# Nanobody substitutions against a Paramecium GTP-binding protein

Target, a GTP-binding protein from Paramecium: MGNPFSKFIYKKTPQILLIGLDAVGKTTILNQLKLGKVENFFTGIGYQQKKLLTKSFDIITWNIEGPSGLRLLWRHFYEKSQALILVLDLTNQERLIEIKEWLEKYLIDNKLNRLPLLIYVNKIDLVQINLNQLNSELMFEKFSNNFLIQPCCAITREGLEDGITWILQQIK

Starting nanobody (both chains numbered sequentially, without an antibody numbering scheme): EVQLQASGGGLVQAGGSLRLSCAASRSILSFLYMGWYRQAPGKQRELVASILKETDTDYPDSVKGRFAISRDNAENTVYLQMNSLKPEDTAVYYCNTLDYNLRSFWGQGTQVTVSS

Backbone model:
């Protein structure tokens, strides 16, 4: 019942950005980590960002489909963060183009340092997953020098701890 | 707990200029991000200008080069200078802020009407 991540000790609590389209399971993932209360903190144009603050790390969510005017805020949060988590839901694959376009626009900025990237592929109990095809379509190596694709089911917690353990190991 | 008062709207002919003001009830040095939004009847609210911290600004293409956001720390006020106004700029304009504690505040709207 303890915090399985308490073994990770940093001089300054790292911040992790958790991004994805609406309804892919971002909030469910945060709740299922069981590390504290998930709170809202930004209520712009109909969107709310969520946060989970822990002793070991902080997670802040970001919706990919937010208004274009929020790119200054995106940059501000990205520059303060030490790692990036992308959540995908492949039960609805037609939106992968929207995700690819967002990643190319907002992660291939010459002024942004590349971060370790964890990719949660959520809802593995509902869809067969071809990870090679997924990578060939999104080409994650374009966005990070260090990434892991982690199948998961947020409702059952399957894969969640393994993913968080991996991303924390990548933060120096 | 932060009150934002937007003002400066009115009726102006196409090609004219207006300056909107968003006065804050506390020091705007506490604000990380400020934005001006507009909403025309039957349309969704859209962002037309933003400023991060002191100087980083951004605008959609529809107003770039015509609108300018700025801040005056001594007056605790954020401005939207609108030049070369067009009838399609007619809308209710709103200001919004995000402080460094990531709390969001909205002002009441001010009507801008641009006649041909």
């Amino acid at each position: 019942m303890g915090n399985p991540f308490s073994k990770f000790i940093y001089k300054k609590t790292p911040q992790i950005l958790l991004i994805g389209l609406d309804a892919v399971g971002k909030t469910t993932i945060l709740n299922q980590l069981k590390l504290g209360k998930v709170e809202n903190f930004f209520t712009g144009i109909g969107y709310q960002q969520k946060k989970l603050l822990t002793k070991s790390f902080d997670i802040i969510t970001w919706n990919i489909e937010g208004p274009s005017g929020l790119r200054l805020l995106w940059r501000h949060f990205y520059e303060k963060s030490q790692a990036l988590i992308l959540v995908l839901d492949l039960t609805n694959q037609e939106r992968l183009i929207e995700i690819k376009e967002w990643l190319e626009k907002y992660l291939i900025d010459n002024k942004l340092n590349r971060l370790p990237l964890l990719i949660y592929v959520n809802k593995i109990d509902l869809v067969q997953i071809n990870l090679n095809q997924l990578n060939s379509e999104l080409m994650f190596e374009k966005f990070s020098n260090n990434f892991l694709i982690q199948p998961c089911c947020a409702i059952t917690r399957e894969g969640l701890e393994d993913g968080i353990t991996w991303i924390l190991q990548q933060i120096k | 707990e932060v009150q934002l008062q937007a003002s400066g709207g009115g009726l102006v002919q196409a090609g004219g200029s207006l300056r909107l003001s968003c006065a804050a009830s506390r020091s705007i040095l506490s604000f990380l991000y400020m934005g001006w939004y507009r909403q025309a009847p039957g349309k969704q609210r859209e962002l037309v200008a933003s400023i991060l911290k002191e100087t980083d600004t951004d605008y959609p293409d529809s107003v770039k080069g015509r609108f300018a956001i700025s801040r005056d720390n001594a007056e605790n006020t954020v401005y939207l200078q609108m030049n070369s106004l067009k009838p399609e700029d007619t809308a209710v304009y709103y200001c919004n802020t995000l402080d460094y504690n990531l709390r969001s505040f909205w002002g009441q709207g001010t009507q801008v009407t641009v006649s041909s």

All structures and changes in binding came from computational prediction, and none was measured.

## The binder loops and the target's F42 strand

For the N101→D, S104→Q mutant, both in CDR3, the interface was predicted to bind better than the starting design's. Binder S104 had only packed against target F42. The longer glutamine kept that contact and hydrogen-bonded to target T43, including its backbone, while binder Y33 also gained F42. D101 merely grazed target K51, so Q104 seemed the likelier contributor, although it was not tested alone. This mutant became the parent.

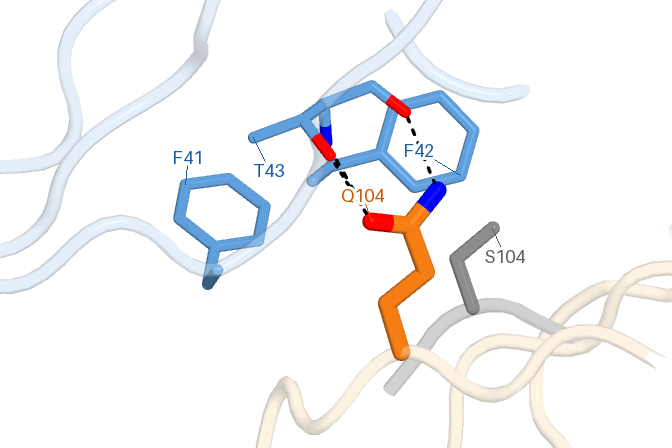
S104→Q beside target F41, F42 and T43, with the old side chain in gray, the new one in orange and target residues in blue. In every panel, a dashed line is a polar contact in that particular model; some don't hold up in repeat predictions, and the text doesn't count them.

K53→I in CDR2 with N96→Q in CDR3 produced much looser predicted binding than the parent. Binder position 53 brushed target H76 both before and after losing its charge. Q96 packed against target F42, which the shorter asparagine had hardly reached, and framework R45 gained target I45. These added contacts did not explain the loss.

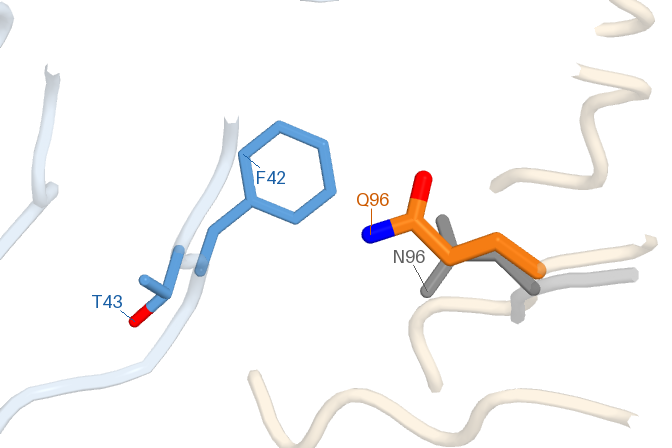
N96→Q with target F42 and T43.

## CDR2, its neighboring loops and the target helix

Predicted affinity for the CDR2 mutant S50→G, D58→A went down sharply, and no reliable pose emerged. Binder D58 had formed a salt bridge with target R71 and packed against R71 and L72, while binder S50 lay lightly against target G69 and L72. Alanine could not pair with arginine, and glycine may have loosened the binder's backbone.

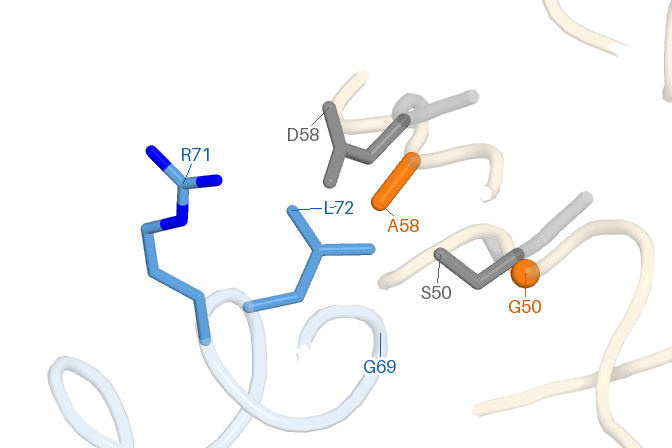
D58→A and S50→G near target G69, R71 and L72.

In silico, the affinity of the S50→R, L98→Y mutant declined steeply relative to the parent, leaving the binder's placement uncertain. L98, in CDR3, had sat against a hydrophobic cluster of target F41, F42 and L73. Tyrosine added bulk and a hydroxyl there, and arginine replaced a small serine, so either could have crowded the interface.

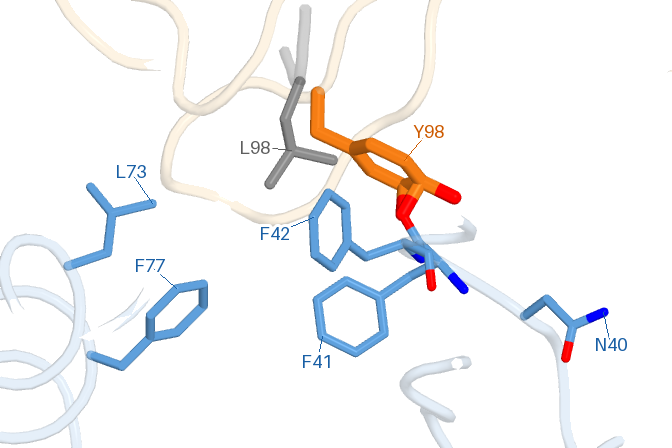
L98→Y among target N40, F41, F42, L73 and F77.

Where L32→P and L98→A were made, modelled affinity fell a long way, with no dependable complex. Binder L32, in CDR1, had rested on target L73 and H76. Proline may have distorted that loop, while alanine removed most of the side chain that had reached the target's hydrophobic cluster from position 98.

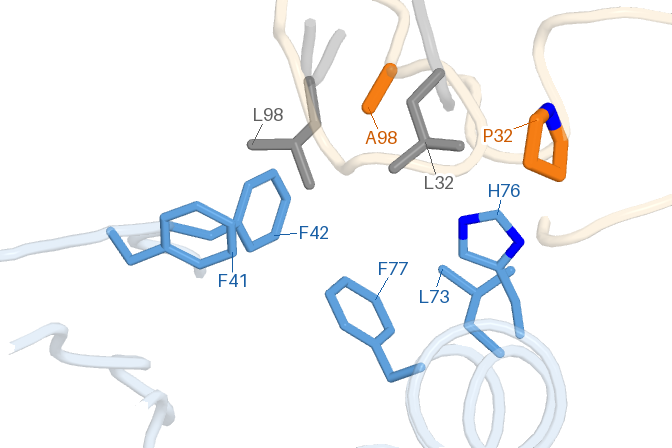
L98→A and L32→P with target F41, F42, L73, H76 and F77.

For the D58→P, L102→S mutant, the interface was predicted to bind worse, and the pose shifted. Proline gave up the salt bridge to target R71. In CDR3, serine exchanged leucine's packing on target F41 and F77 for a hydrogen bond to H76. Binder Y37 and Y100 found new hydrogen bonds, but Y33, L52 and L98 each lost a packing contact. The polar gains apparently did not cover the losses.

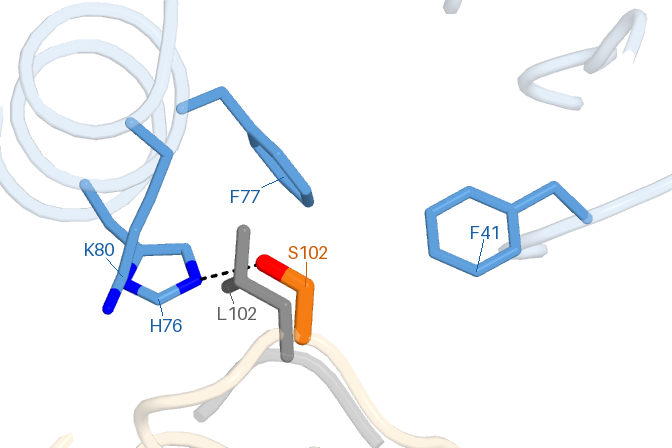
L102→S near target F41, H76, F77 and K80, with the old binder superimposed on the new pose.

D58→G with Q104→W produced far looser computed binding than the parent, and the binder could not be placed with confidence. Glycine removed the charge facing target R71. Tryptophan offered a large ring that might have suited target F42, but lacked the flexible amide with which Q104 had bonded to target T43.

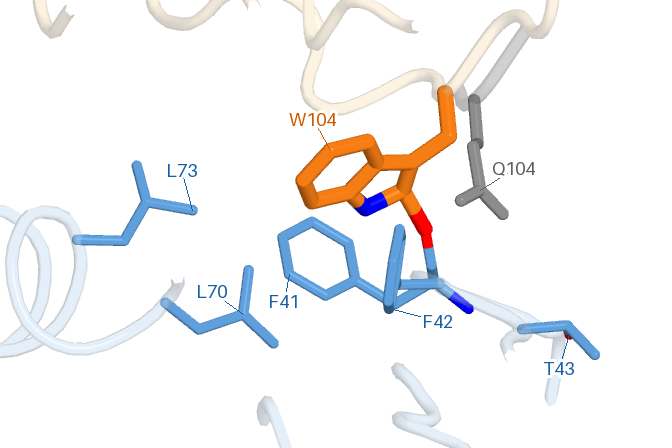
Q104→W beside target F41, F42, T43, L70 and L73.

## CDR1 and CDR3 at the target's hydrophobic surface

Predicted affinity for the L32→I, L98→V mutant dropped greatly, and its pose was unresolved. Both substitutions remained hydrophobic, but branched closer to the backbone than leucine. Shape may therefore have mattered as well as hydrophobicity, particularly at binder position 98, where valine had less reach toward target F41 and L73.

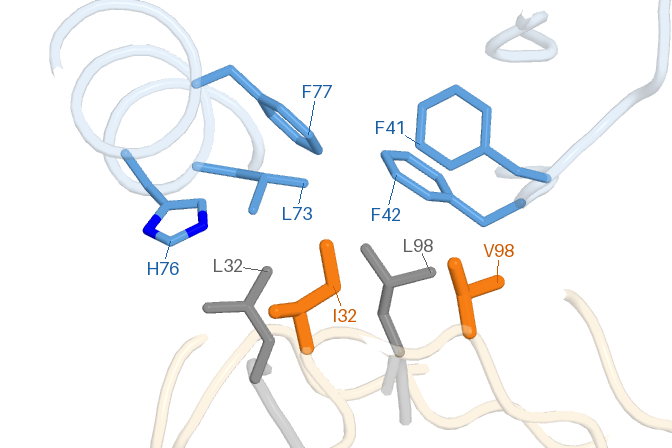
L98→V and L32→I with target F41, F42, L73, H76 and F77.

In silico, the Y33→R, L102→W mutant fell far below the parent in affinity and gave no trustworthy arrangement. Binder Y33, in CDR1, had packed against target F42 and L73, a nonpolar setting poorly suited to arginine's charge. Tryptophan may also have been too large where binder L102 had met target F41 and F77.

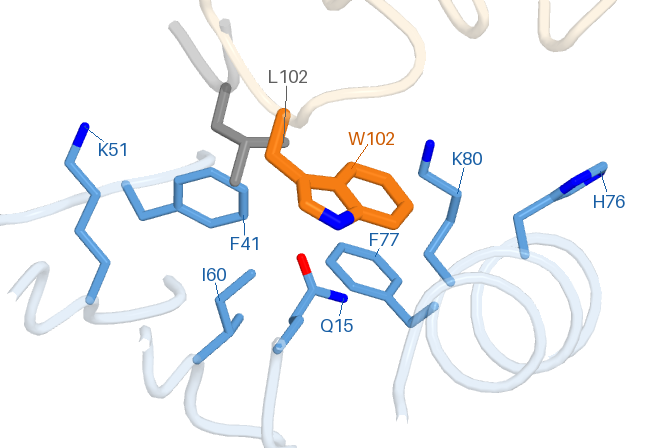
L102→W amid target Q15, F41, K51, I60, H76, F77 and K80.

Where L32→F and L52→A were made, expected affinity slipped. F32 kept leucine's contacts with target L73 and H76, but in CDR2 the shortened A52 held only target L72 and lost H76. As the pose moved, binder Y33 traded target F42 for L72, and binder L98 came away from F41 and L73. Thinner hydrophobic packing was a plausible cause.

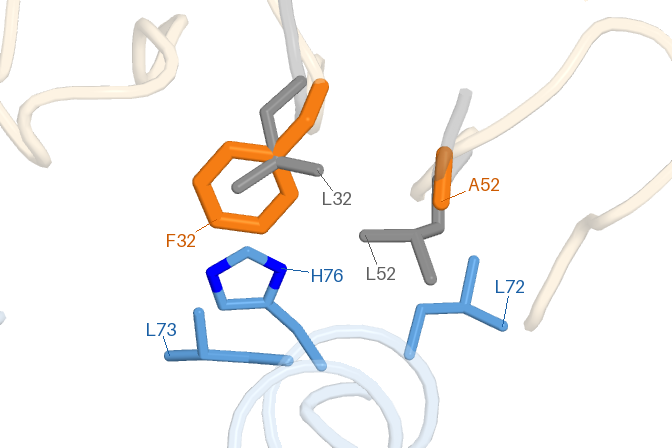
L32→F and L52→A with target L72, L73 and H76, the old binder overlaid on the new pose.

## CDR2 at the start of the target helix

For the D56→I, D58→I mutant, the modelled interface bound worse. I56 only skimmed target L72, as aspartate had, and I58 lost the R71 salt bridge for faint contact with target G69 and L70. In the shifted pose, binder D101 paired with target K80, but binder Y33, L52 and L98 each shed a contact. Making CDR2 more hydrophobic had bought little packing at the substituted positions.

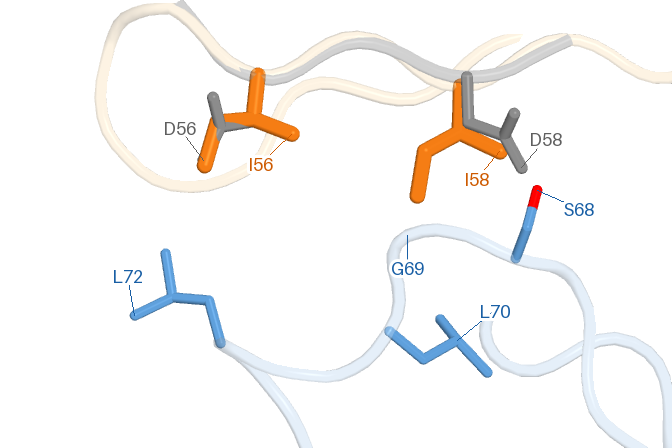
D58→I and D56→I near target S68, G69, L70 and L72, with the old binder aligned to the new pose.

S50→L with T57→M produced much weaker predicted binding than the parent, without a credible pose. Both original CDR2 residues had been small, polar and only marginally in contact with target L72. Larger hydrophobic side chains might have filled that space, but the result suggested that they crowded it or disturbed the loop.

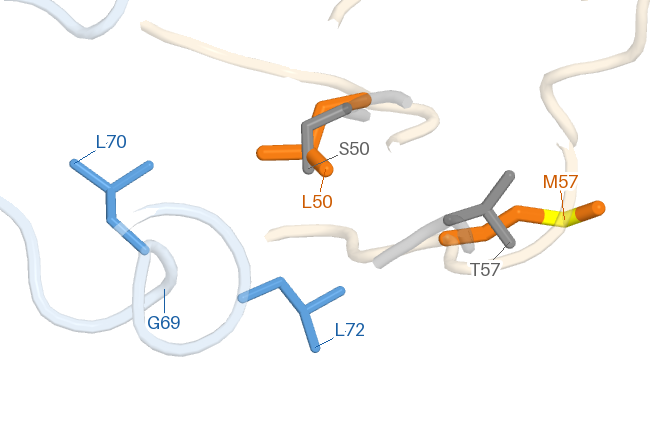
S50→L and T57→M beside target G69, L70 and L72.

## CDR3 and CDR1 across the strand and helix

Predicted affinity for the L98→V, Q104→L mutant went down heavily. V98 kept target F42 but no longer reached F41 or L73. L104 also kept F42, yet could not make glutamine's hydrogen bonds to target T43, and binder Y33 lost F42. Retaining hydrophobic contact with F42 from both positions was apparently not enough.

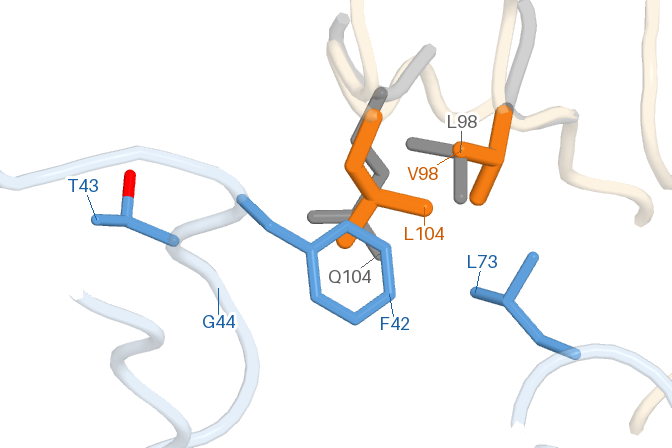
Q104→L and L98→V with target F42, T43, G44 and L73, the old binder superimposed on the new pose.

In silico, the affinity of the L32→Q, L98→K mutant declined drastically, and no convincing pose was found. Both leucines had touched target L73. Glutamine made binder position 32 polar, while lysine brought a charge to the cluster of target F41, F42 and L73, where burying it would probably have been costly.

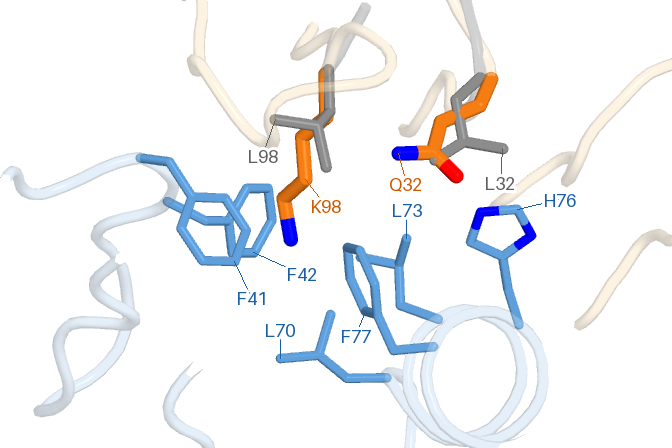
L32→Q and L98→K near target F41, F42, L70, L73, H76 and F77, with the mutant laid over the parent's pose.

Where L32→D and Y33→F were made, predicted affinity climbed. D32 left leucine's contacts with target L73 and H76 and formed a salt bridge with target K80. F33, lacking tyrosine's hydroxyl, moved off target F42 to pack along L72, L73 and H76.

The pose shifted, bringing framework Y37 onto target F42 and G44, and framework R45 onto G44. Binder L98 lost target F41 and L73, and binder L102 lost F41. The ring appeared to take over the helix packing while aspartate added a charge pair, though their contributions were not separated. This mutant became the parent.

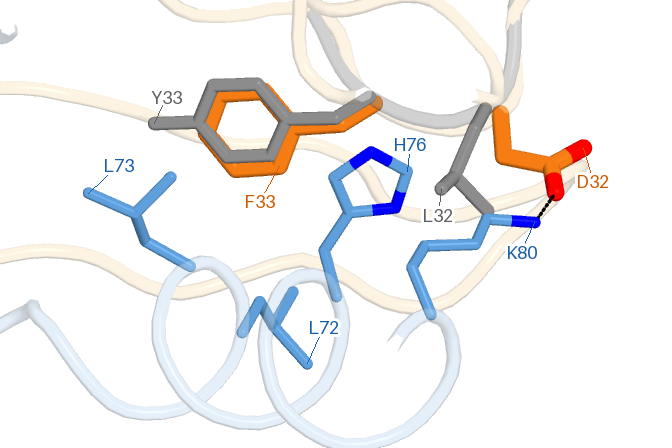
Y33→F and L32→D with target L72, L73, H76 and K80, the old binder overlaid on the new pose.

For the D32→Y, S50→K mutant, the interface was predicted to bind far worse than the new parent's, and its geometry was uncertain. Tyrosine removed the charge that had paired with target K80. Lysine put a long, charged side chain where binder S50 had just brushed target G69 and L72, which may have added crowding.

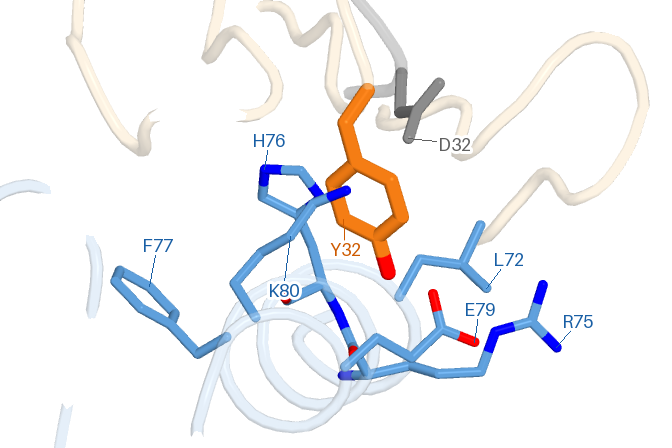
D32→Y near target L72, R75, H76, F77, E79 and K80, with the mutant placed on the parent's pose.

## The interface as a whole

The best design carried L32→D, Y33→F, N101→D and S104→Q. It had a confidently modelled interface and was predicted to bind far better than the starting nanobody.

Final sequence: EVQLQASGGGLVQAGGSLRLSCAASRSILSFDFMGWYRQAPGKQRELVASILKETDTDYPDSVKGRFAISRDNAENTVYLQMNSLKPEDTAVYYCNTLDYDLRQFWGQGTQVTVSS

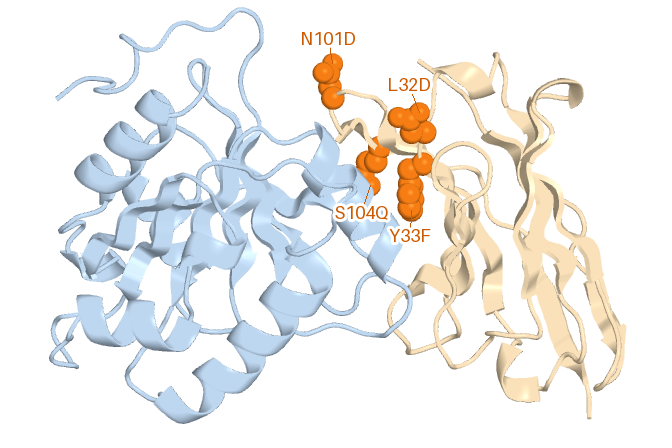
The whole final complex, with the target in pale blue, the binder in pale orange and side chains that differ from the start as orange spheres.

The predictions favored a hydrophobic center covering the target's helix and F42 strand. In the final model, binder F33 and L52 lay along the helix around L72 and H76. Binder L98 bridged target F42, H76 and F77, and L102 met target Q15, I60, F77 and K80. Target F42 was also surrounded by binder Y37, N96, Q104 and W106. An aromatic ring at 33 and leucines at 52, 98 and 102 suited this surface.

Around that center, the predictions favored complementary charges and hydrogen bonds. Binder D32, D56 and D101 paired with target K80, R75 and K12, respectively, and binder K53 with target E79. Binder D58 now hydrogen-bonded to the backbone of target R71, and Q104 to that of target F41, so both positions appeared to suit polar side chains even as their partners changed.

The predictions disfavored every mutant that replaced binder S50, D58 or L98, as well as those that put a large hydrophobic residue at 104 or arginine at 33. Because substitutions always came in pairs, these were patterns rather than isolated effects. Overall, the favored binder kept serine at 50, closely fitting nonpolar side chains in the center, and acidic ones within reach of the target's lysines and arginines.